Antibody mutations at the interface with CysL

The target was the HTH-type transcriptional regulator CysL from Clostridium puniceum, possibly a single domain of it: MILNYDFYKTFVTLSETNNFSKTAKKLNIVQSTVSTRIQELEKYLQTTLLERTNKTVSLTQAGFNFFPL

The starting antibody Fv, numbered sequentially along each chain, was: VH: QVQLQESGAEVMKPGASVKISCKATGYTFTDTKIEWVKQRPGHGLEWIGEIDPEDGSTYYNEKFKGKATFTADTSSNTAYMQLSSLTSEDSAVYYCARSNMLGSYWGQGTTLTVSS VL: DIELTQSPATLSVTPGDSVSLSCRASQSVSRHLHWYQQKSHESPRLLIKYASNLLSGIPSRFSGSGSGTDFTLSINSVETEDFGMYFCQQSLEYPDTFGGGTKLEIK

Here is the predicted structure of the unmutated complex.
């Protein structure tokens, strides 16, 4: 797998919106592509970056640590 | 830079209604939910609920159902909270806020005084 | 609703002291616990997100720890601008709830 700016941009956009559908709309891609990009990023890093709660999607500790700000 | 600008202080009589505004700048308004929080001296912070400006969907704290009503106007990037049937218990500072996975930004607060 | 209990209610300290503020949840909130500072006549300011992640621009003397039900905000060597109110907030479940606050004041 080759990571590129699009995968990073997808993760950053998702962290801003907390929402897969909104992220897809902002990036002008389908939601399944957002999901695939995140899954491929997680496979590369061998960790999960996101967690689902009853309320929303949020960052795991690894997800927060991956975001460089 | 992200800013939330709330409307000015209000003095109201019991039984009236008031509408507080929250104008968002510095980010795409529909990207995140707007939350509303009440603060009274001695009662701390109480979460009232939230609105998603993209589709208008809302979630209210049960304590505030029937009291608070949220709307959002995407043409003006402004969220609103209406408080109905005002009583002295509604006297407080009201904040709007927006949060994402990385941070939280709050308006300056709107002071509401309800007195006869 | 998840109740957050902060202790102590008031901490009186001298600048240079180090302090710890406690927040305890009535049920597990995992890491979904956030710390705010509120100075007199200001809106709350987020210091720490997800129990331990210090926000950009917040001084490194602030740190957070804990998970589940017991959380701590630590301030190493309190400075005069640190006096004010500190609140914890959980965001795991609706409705969001806040602790009652700890007032940090000059001795």

All structures and binding effects described here came from computation, and none was measured.

1. The first round changed D to Q at position 31 and M to F at position 101 of VH, and N to M at position 53 of VL. The set was predicted to be harmful. Q31 lost the salt bridge to target K26, though it also removed a negative charge near target E16. F101 kept methionine's contacts and reached target L14, while M53 traded a hydrogen bond with target Q61 for packing. The lost polar bonds may have outweighed the added packing, and the starting Fv remained the working design.

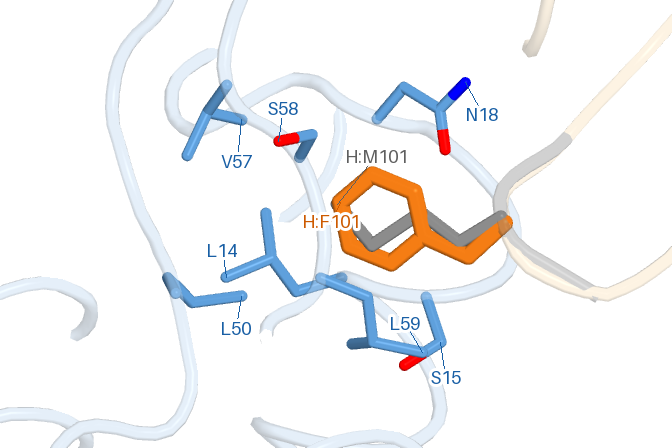
M to F at VH position 101 is shown with target L14, S15, N18, L50 and V57 to L59, with the old side chain gray, the new one orange and target residues blue. These views use one predicted model apiece and draw its polar contacts as dashes; a bond that most other predictions lack is treated as absent in the text.

2. D to A at position 52 of VH, paired with Y to W at position 94 of VL, was predicted to be damaging. Alanine could not maintain the salt bridge to target K22, whereas tryptophan lay against target K55 as tyrosine had. The missing charge pair was the likelier cause, and neither mutation was kept.

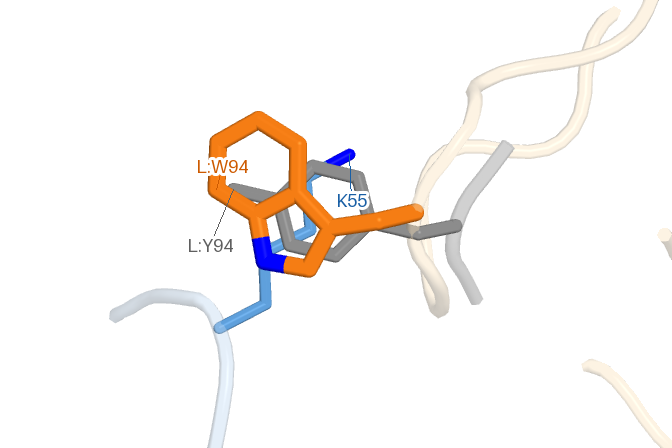
Y to W at VL position 94 is shown with target K55.

3. In VL, S to E at position 52 and S to G at position 91 were together predicted to be harmless. The longer E52 packed against target Q61, which serine had only grazed, and position 91 stayed at the fringe of target K55. With no predicted gain, the working design stood.

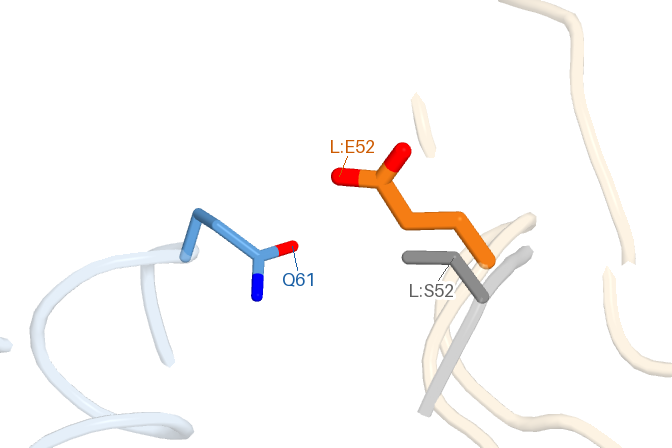
S to E at VL position 52 is shown with target Q61.

4. This round altered VH with E to V at position 54, N to D at position 100 and M to L at position 101. The combination was predicted to be severely damaging. V54 lost the salt bridges to target K22 and K25, and D100 set a carboxylate against target E16. Branched L101 no longer reached target L50, V57 or S58, as the longer methionine had. Any of these could have contributed, and all were discarded.

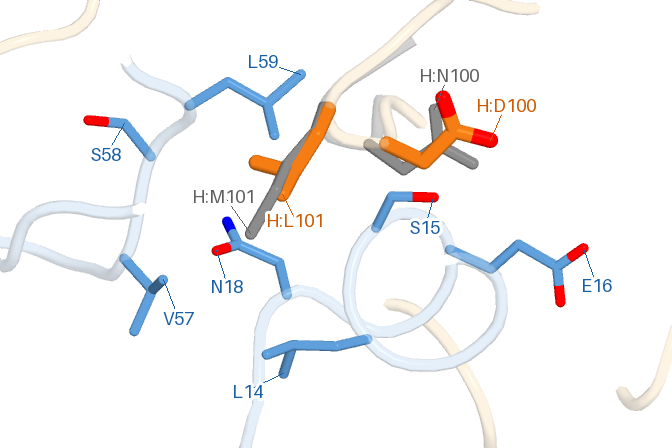
M to L at VH position 101 and N to D at VH position 100 are shown with target L14 to E16, N18 and V57 to L59.

5. L to I at position 102 of VH came with Y to H at position 50 of VL, and the pair was predicted to be advantageous. I102 stayed on target F67 but left S15. Y50 had packed on target S58, whereas H50 hydrogen-bonded to the backbone of target L59 and packed on F64. VH N100 also gained a hydrogen bond to the target E16 backbone. These bonds may have offset losses elsewhere, including the salt bridge from VH E54 to target K22. Both mutations entered the working design.

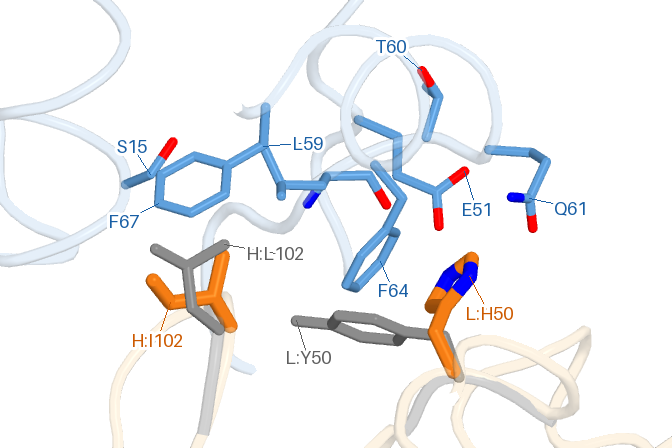
L to I at VH position 102 and Y to H at VL position 50 are shown with target S15, E51, L59 to Q61, F64 and F67.

6. VL next received H to E at position 32, L to I at position 55 and L to D at position 92. Together they were predicted to be helpful. E32 hydrogen-bonded to target S58, where histidine had bonded to E51, and I55 made new contact with target F64. L92 had simply rested on target T53, but D92 bonded to both the side chain and backbone of N54. A short polar side chain appeared to suit this target loop, although the credit could not be divided. All three were carried forward.

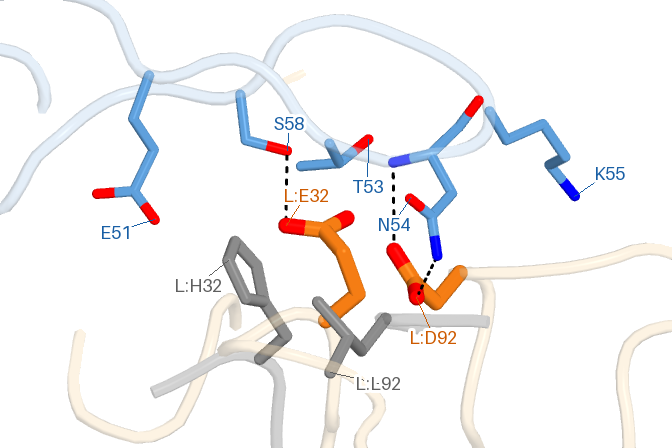
L to D at VL position 92 and H to E at VL position 32 are shown with target E51, T53 to K55 and S58.

7. D to E at position 52 of VH and E to R at position 32 of VL were predicted to be very harmful. Their own contacts offered no explanation, since E52 still paired with target K22 and R32 still met target T53 and S58. Nearby, however, VH E54 lost its salt bridge to K22, and VL D92 lost its hydrogen bonds to target N54. The longer side chains may have disturbed their neighbours, and both were dropped.

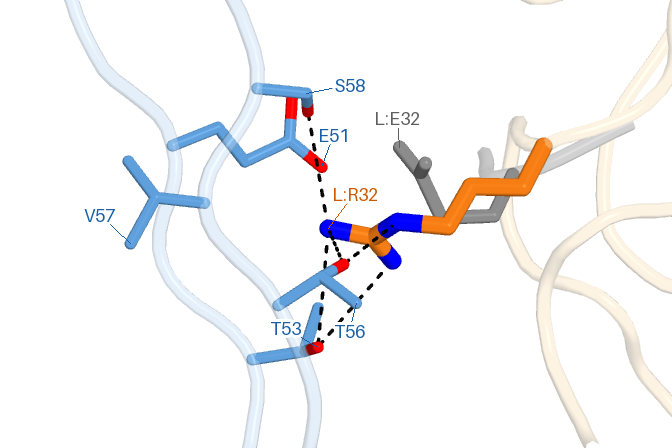
E to R at VL position 32 is shown with target E51, T53 and T56 to S58.

8. The round combined T to Y at position 32 and D to S at position 52 of VH with S to E at position 91 of VL. It was predicted to be highly damaging, and the complex could not be modelled reliably, leaving the new contacts unknown. Serine lacked the charge that had paired D52 with target K22. The other mutations put larger side chains where small ones had only brushed the target, so crowding was also possible. None was retained.

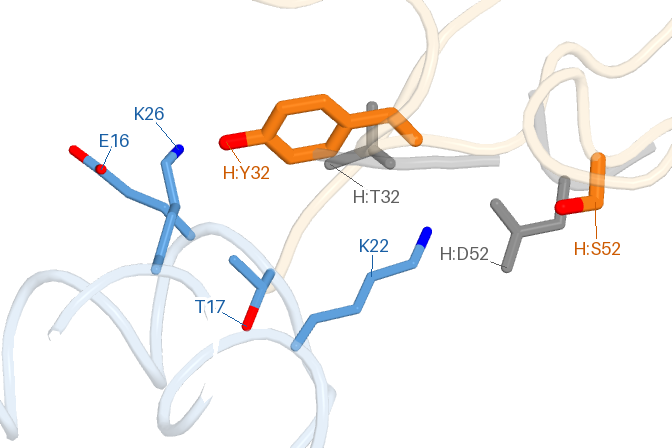
T to Y at VH position 32 and D to S at VH position 52 are shown with target E16, T17, K22 and K26.

9. R to K at position 31 and Y to N at position 94, both in VL, were predicted to be tolerated. Lysine, like arginine in this comparison, made only marginal contact with target E51. N94 replaced ring packing on target K55 with a hydrogen bond, suggesting that an aromatic residue was not essential there. The working design was unchanged.

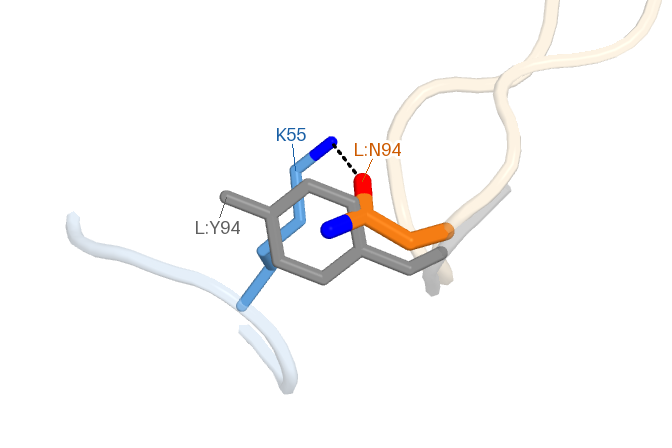
Y to N at VL position 94 is shown with target K55.

10. G to N at position 103 of VH, with H to D at position 50 of VL, was predicted to be advantageous. Neither residue at position 103 made a lasting target contact. D50 gave up histidine's hydrogen bonds to target E51 and the L59 backbone, and VL E32 now lay near the like charge of E51. These changes did not explain the gain. An indirect effect was possible, because VH I102 acquired packing on target S15 and L59. Both mutations joined the working design.

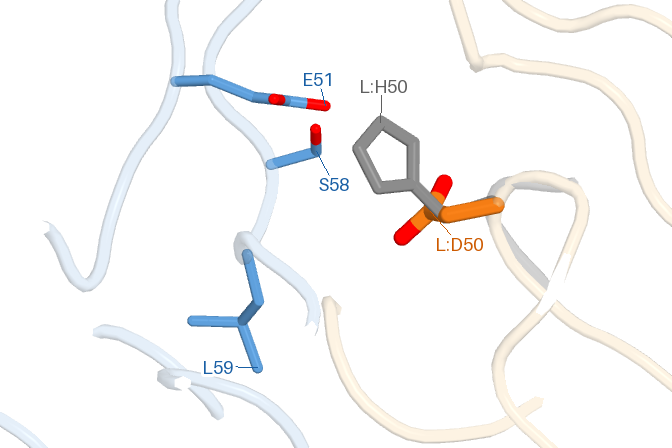
H to D at VL position 50 is shown with target E51, S58 and L59.

11. D to Q at position 31 of VH was tried with D to P at position 92 of VL, and the pair was predicted to be strongly harmful. Q31 again forfeited the salt bridge to target K26. Proline, with no backbone NH or polar side chain, packed on target T56 and lost the hydrogen bonds to N54 and the K55 backbone. Polar anchors in both chains had gone, plausibly explaining the result, and the pair was rejected.

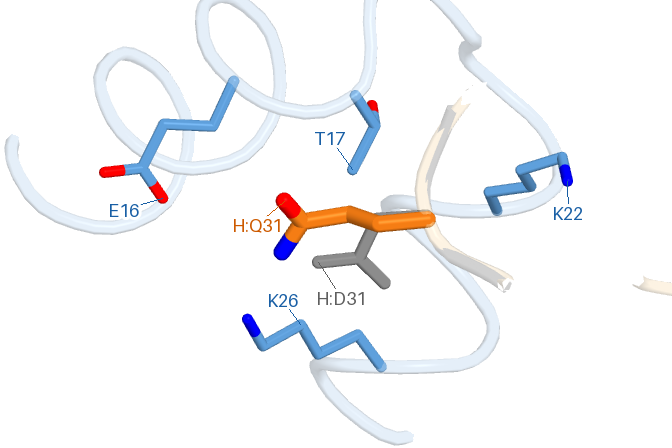
D to Q at VH position 31 is shown with target E16, T17, K22 and K26.

12. E to H at position 32 and D to L at position 92 restored two starting residues of VL. This reversal was predicted to be damaging. H32 bonded to target E51 in place of S58 and relieved the like-charge contact, but L92 exchanged the hydrogen bonds to target N54 and K55 for packing on T53. The loop bonds seemed to matter more than the relief, and the working design stood.

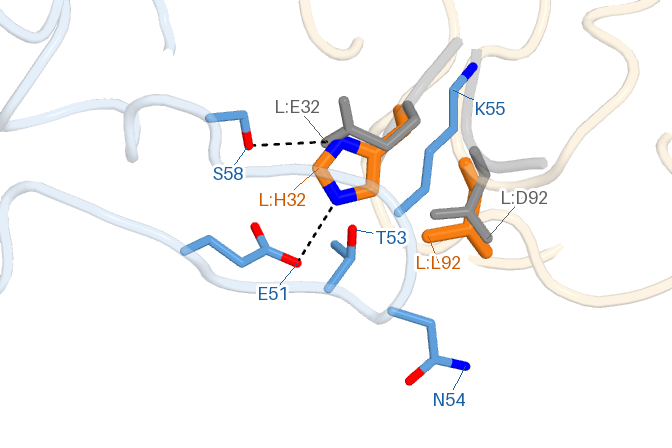
E to H at VL position 32 and D to L at VL position 92 are shown with target E51, T53 to K55 and S58.

13. D to L at position 92 was then paired with E to V at position 93, both in VL. The mutations were predicted to be very damaging. L92 packed on target T56, V93 only skimmed K55, and neither could hydrogen-bond to target N54 as the acidic residues had. Losing both partners of N54 may explain why the predicted cost exceeded that of the previous round. Neither was kept.

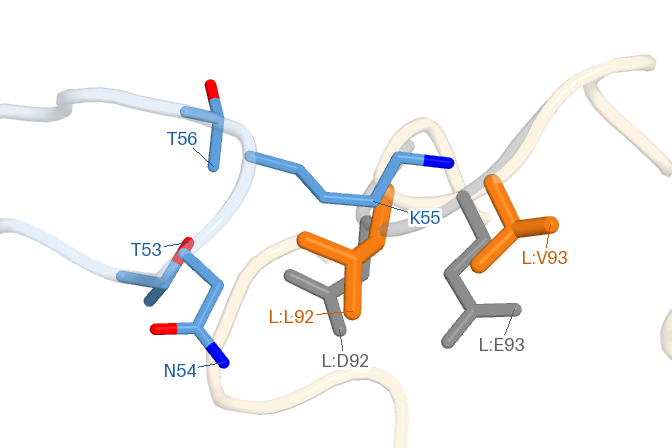
D to L at VL position 92 and E to V at VL position 93 are shown with target T53 to T56.

14. Together, N to K at position 100 of VH and D to S at position 92 of VL were predicted to be severely harmful. K100 packed on target E16 without forming a salt bridge, and lost asparagine's hydrogen bond to its backbone. S92 preserved the backbone bond to target K55 but no longer engaged N54. VH I102 also withdrew from target S15 and L59. Polarity alone seemed insufficient to reproduce the earlier bonds, and both mutations were set aside.

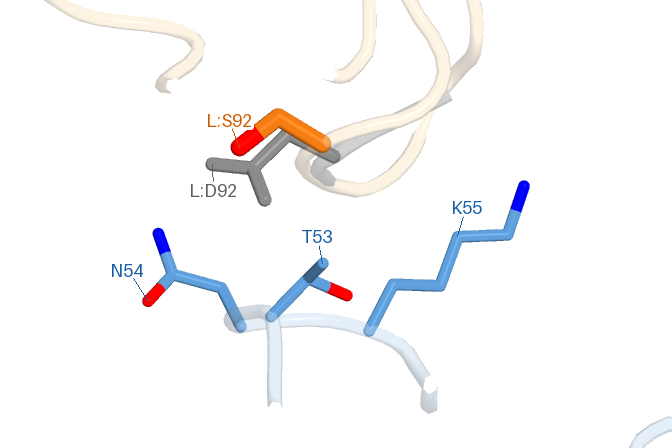
D to S at VL position 92 is shown with target T53 to K55.

15. D to G at position 52 of VH and D to V at position 96 of VL were predicted to be highly damaging. G52 lost the salt bridge to target K22, and V96 lost the one to K55. Leaving both lysines without these partners probably accounted for the result, and the mutations were not adopted.

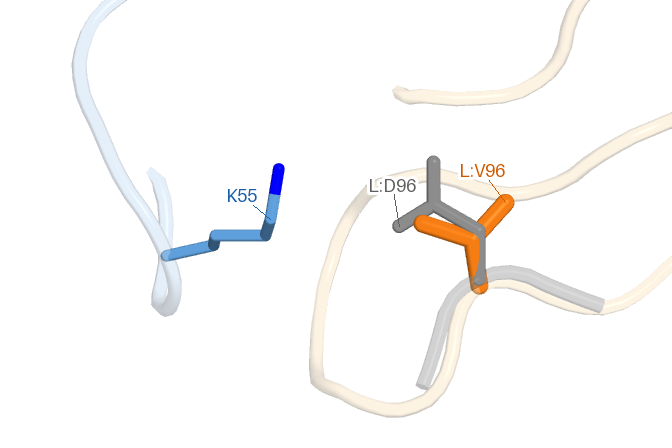
D to V at VL position 96 is shown with target K55.

The best design overall was the working design from round 10, predicted to bind far better than the start and with a confidently modelled interface. It carried I102 and N103 in VH, and E32, D50, I55 and D92 in VL: VH: QVQLQESGAEVMKPGASVKISCKATGYTFTDTKIEWVKQRPGHGLEWIGEIDPEDGSTYYNEKFKGKATFTADTSSNTAYMQLSSLTSEDSAVYYCARSNMINSYWGQGTTLTVSS VL: DIELTQSPATLSVTPGDSVSLSCRASQSVSRELHWYQQKSHESPRLLIKDASNLISGIPSRFSGSGSGTDFTLSINSVETEDFGMYFCQQSDEYPDTFGGGTKLEIK

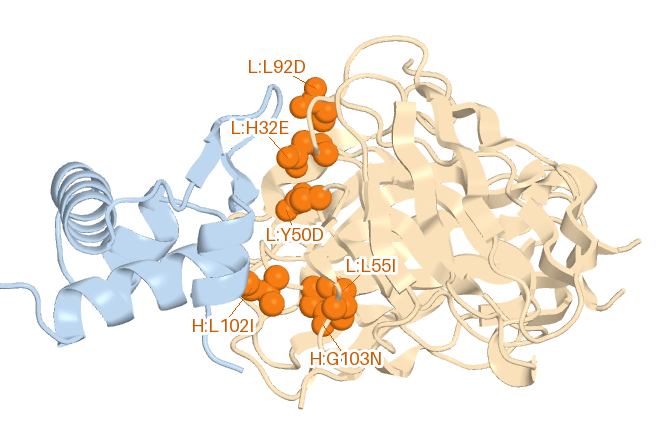
The final complex is shown with the target pale blue, the binder pale orange and the side chains that differed from the start as orange spheres.

The predictions favored acidic partners for the target's lysines: VH D31 for K26, VH D52 for K22, VH E54 for K22 and K25, and VL D96 for K55. They also favored hydrogen bonds from VL D92 and E93 to target N54, and from a neutral VH N100 to the target E16 backbone. Nonpolar contact came from a long, flexible VH M101 against target L14, L50, V57 and L59, VH I102 against L59, F64 and F67, and VL I55 against F64. VL position 94 tolerated either ring packing or a hydrogen bond to target K55.

The changes to avoid were neutralizing those acids, replacing VH D52 even with glutamate, putting either charge at VH position 100, and placing leucine, proline or serine at VL position 92. Because every round combined mutations, these preferences remained inferences, best supported at VH position 52 and VL position 92, where the pattern recurred most often.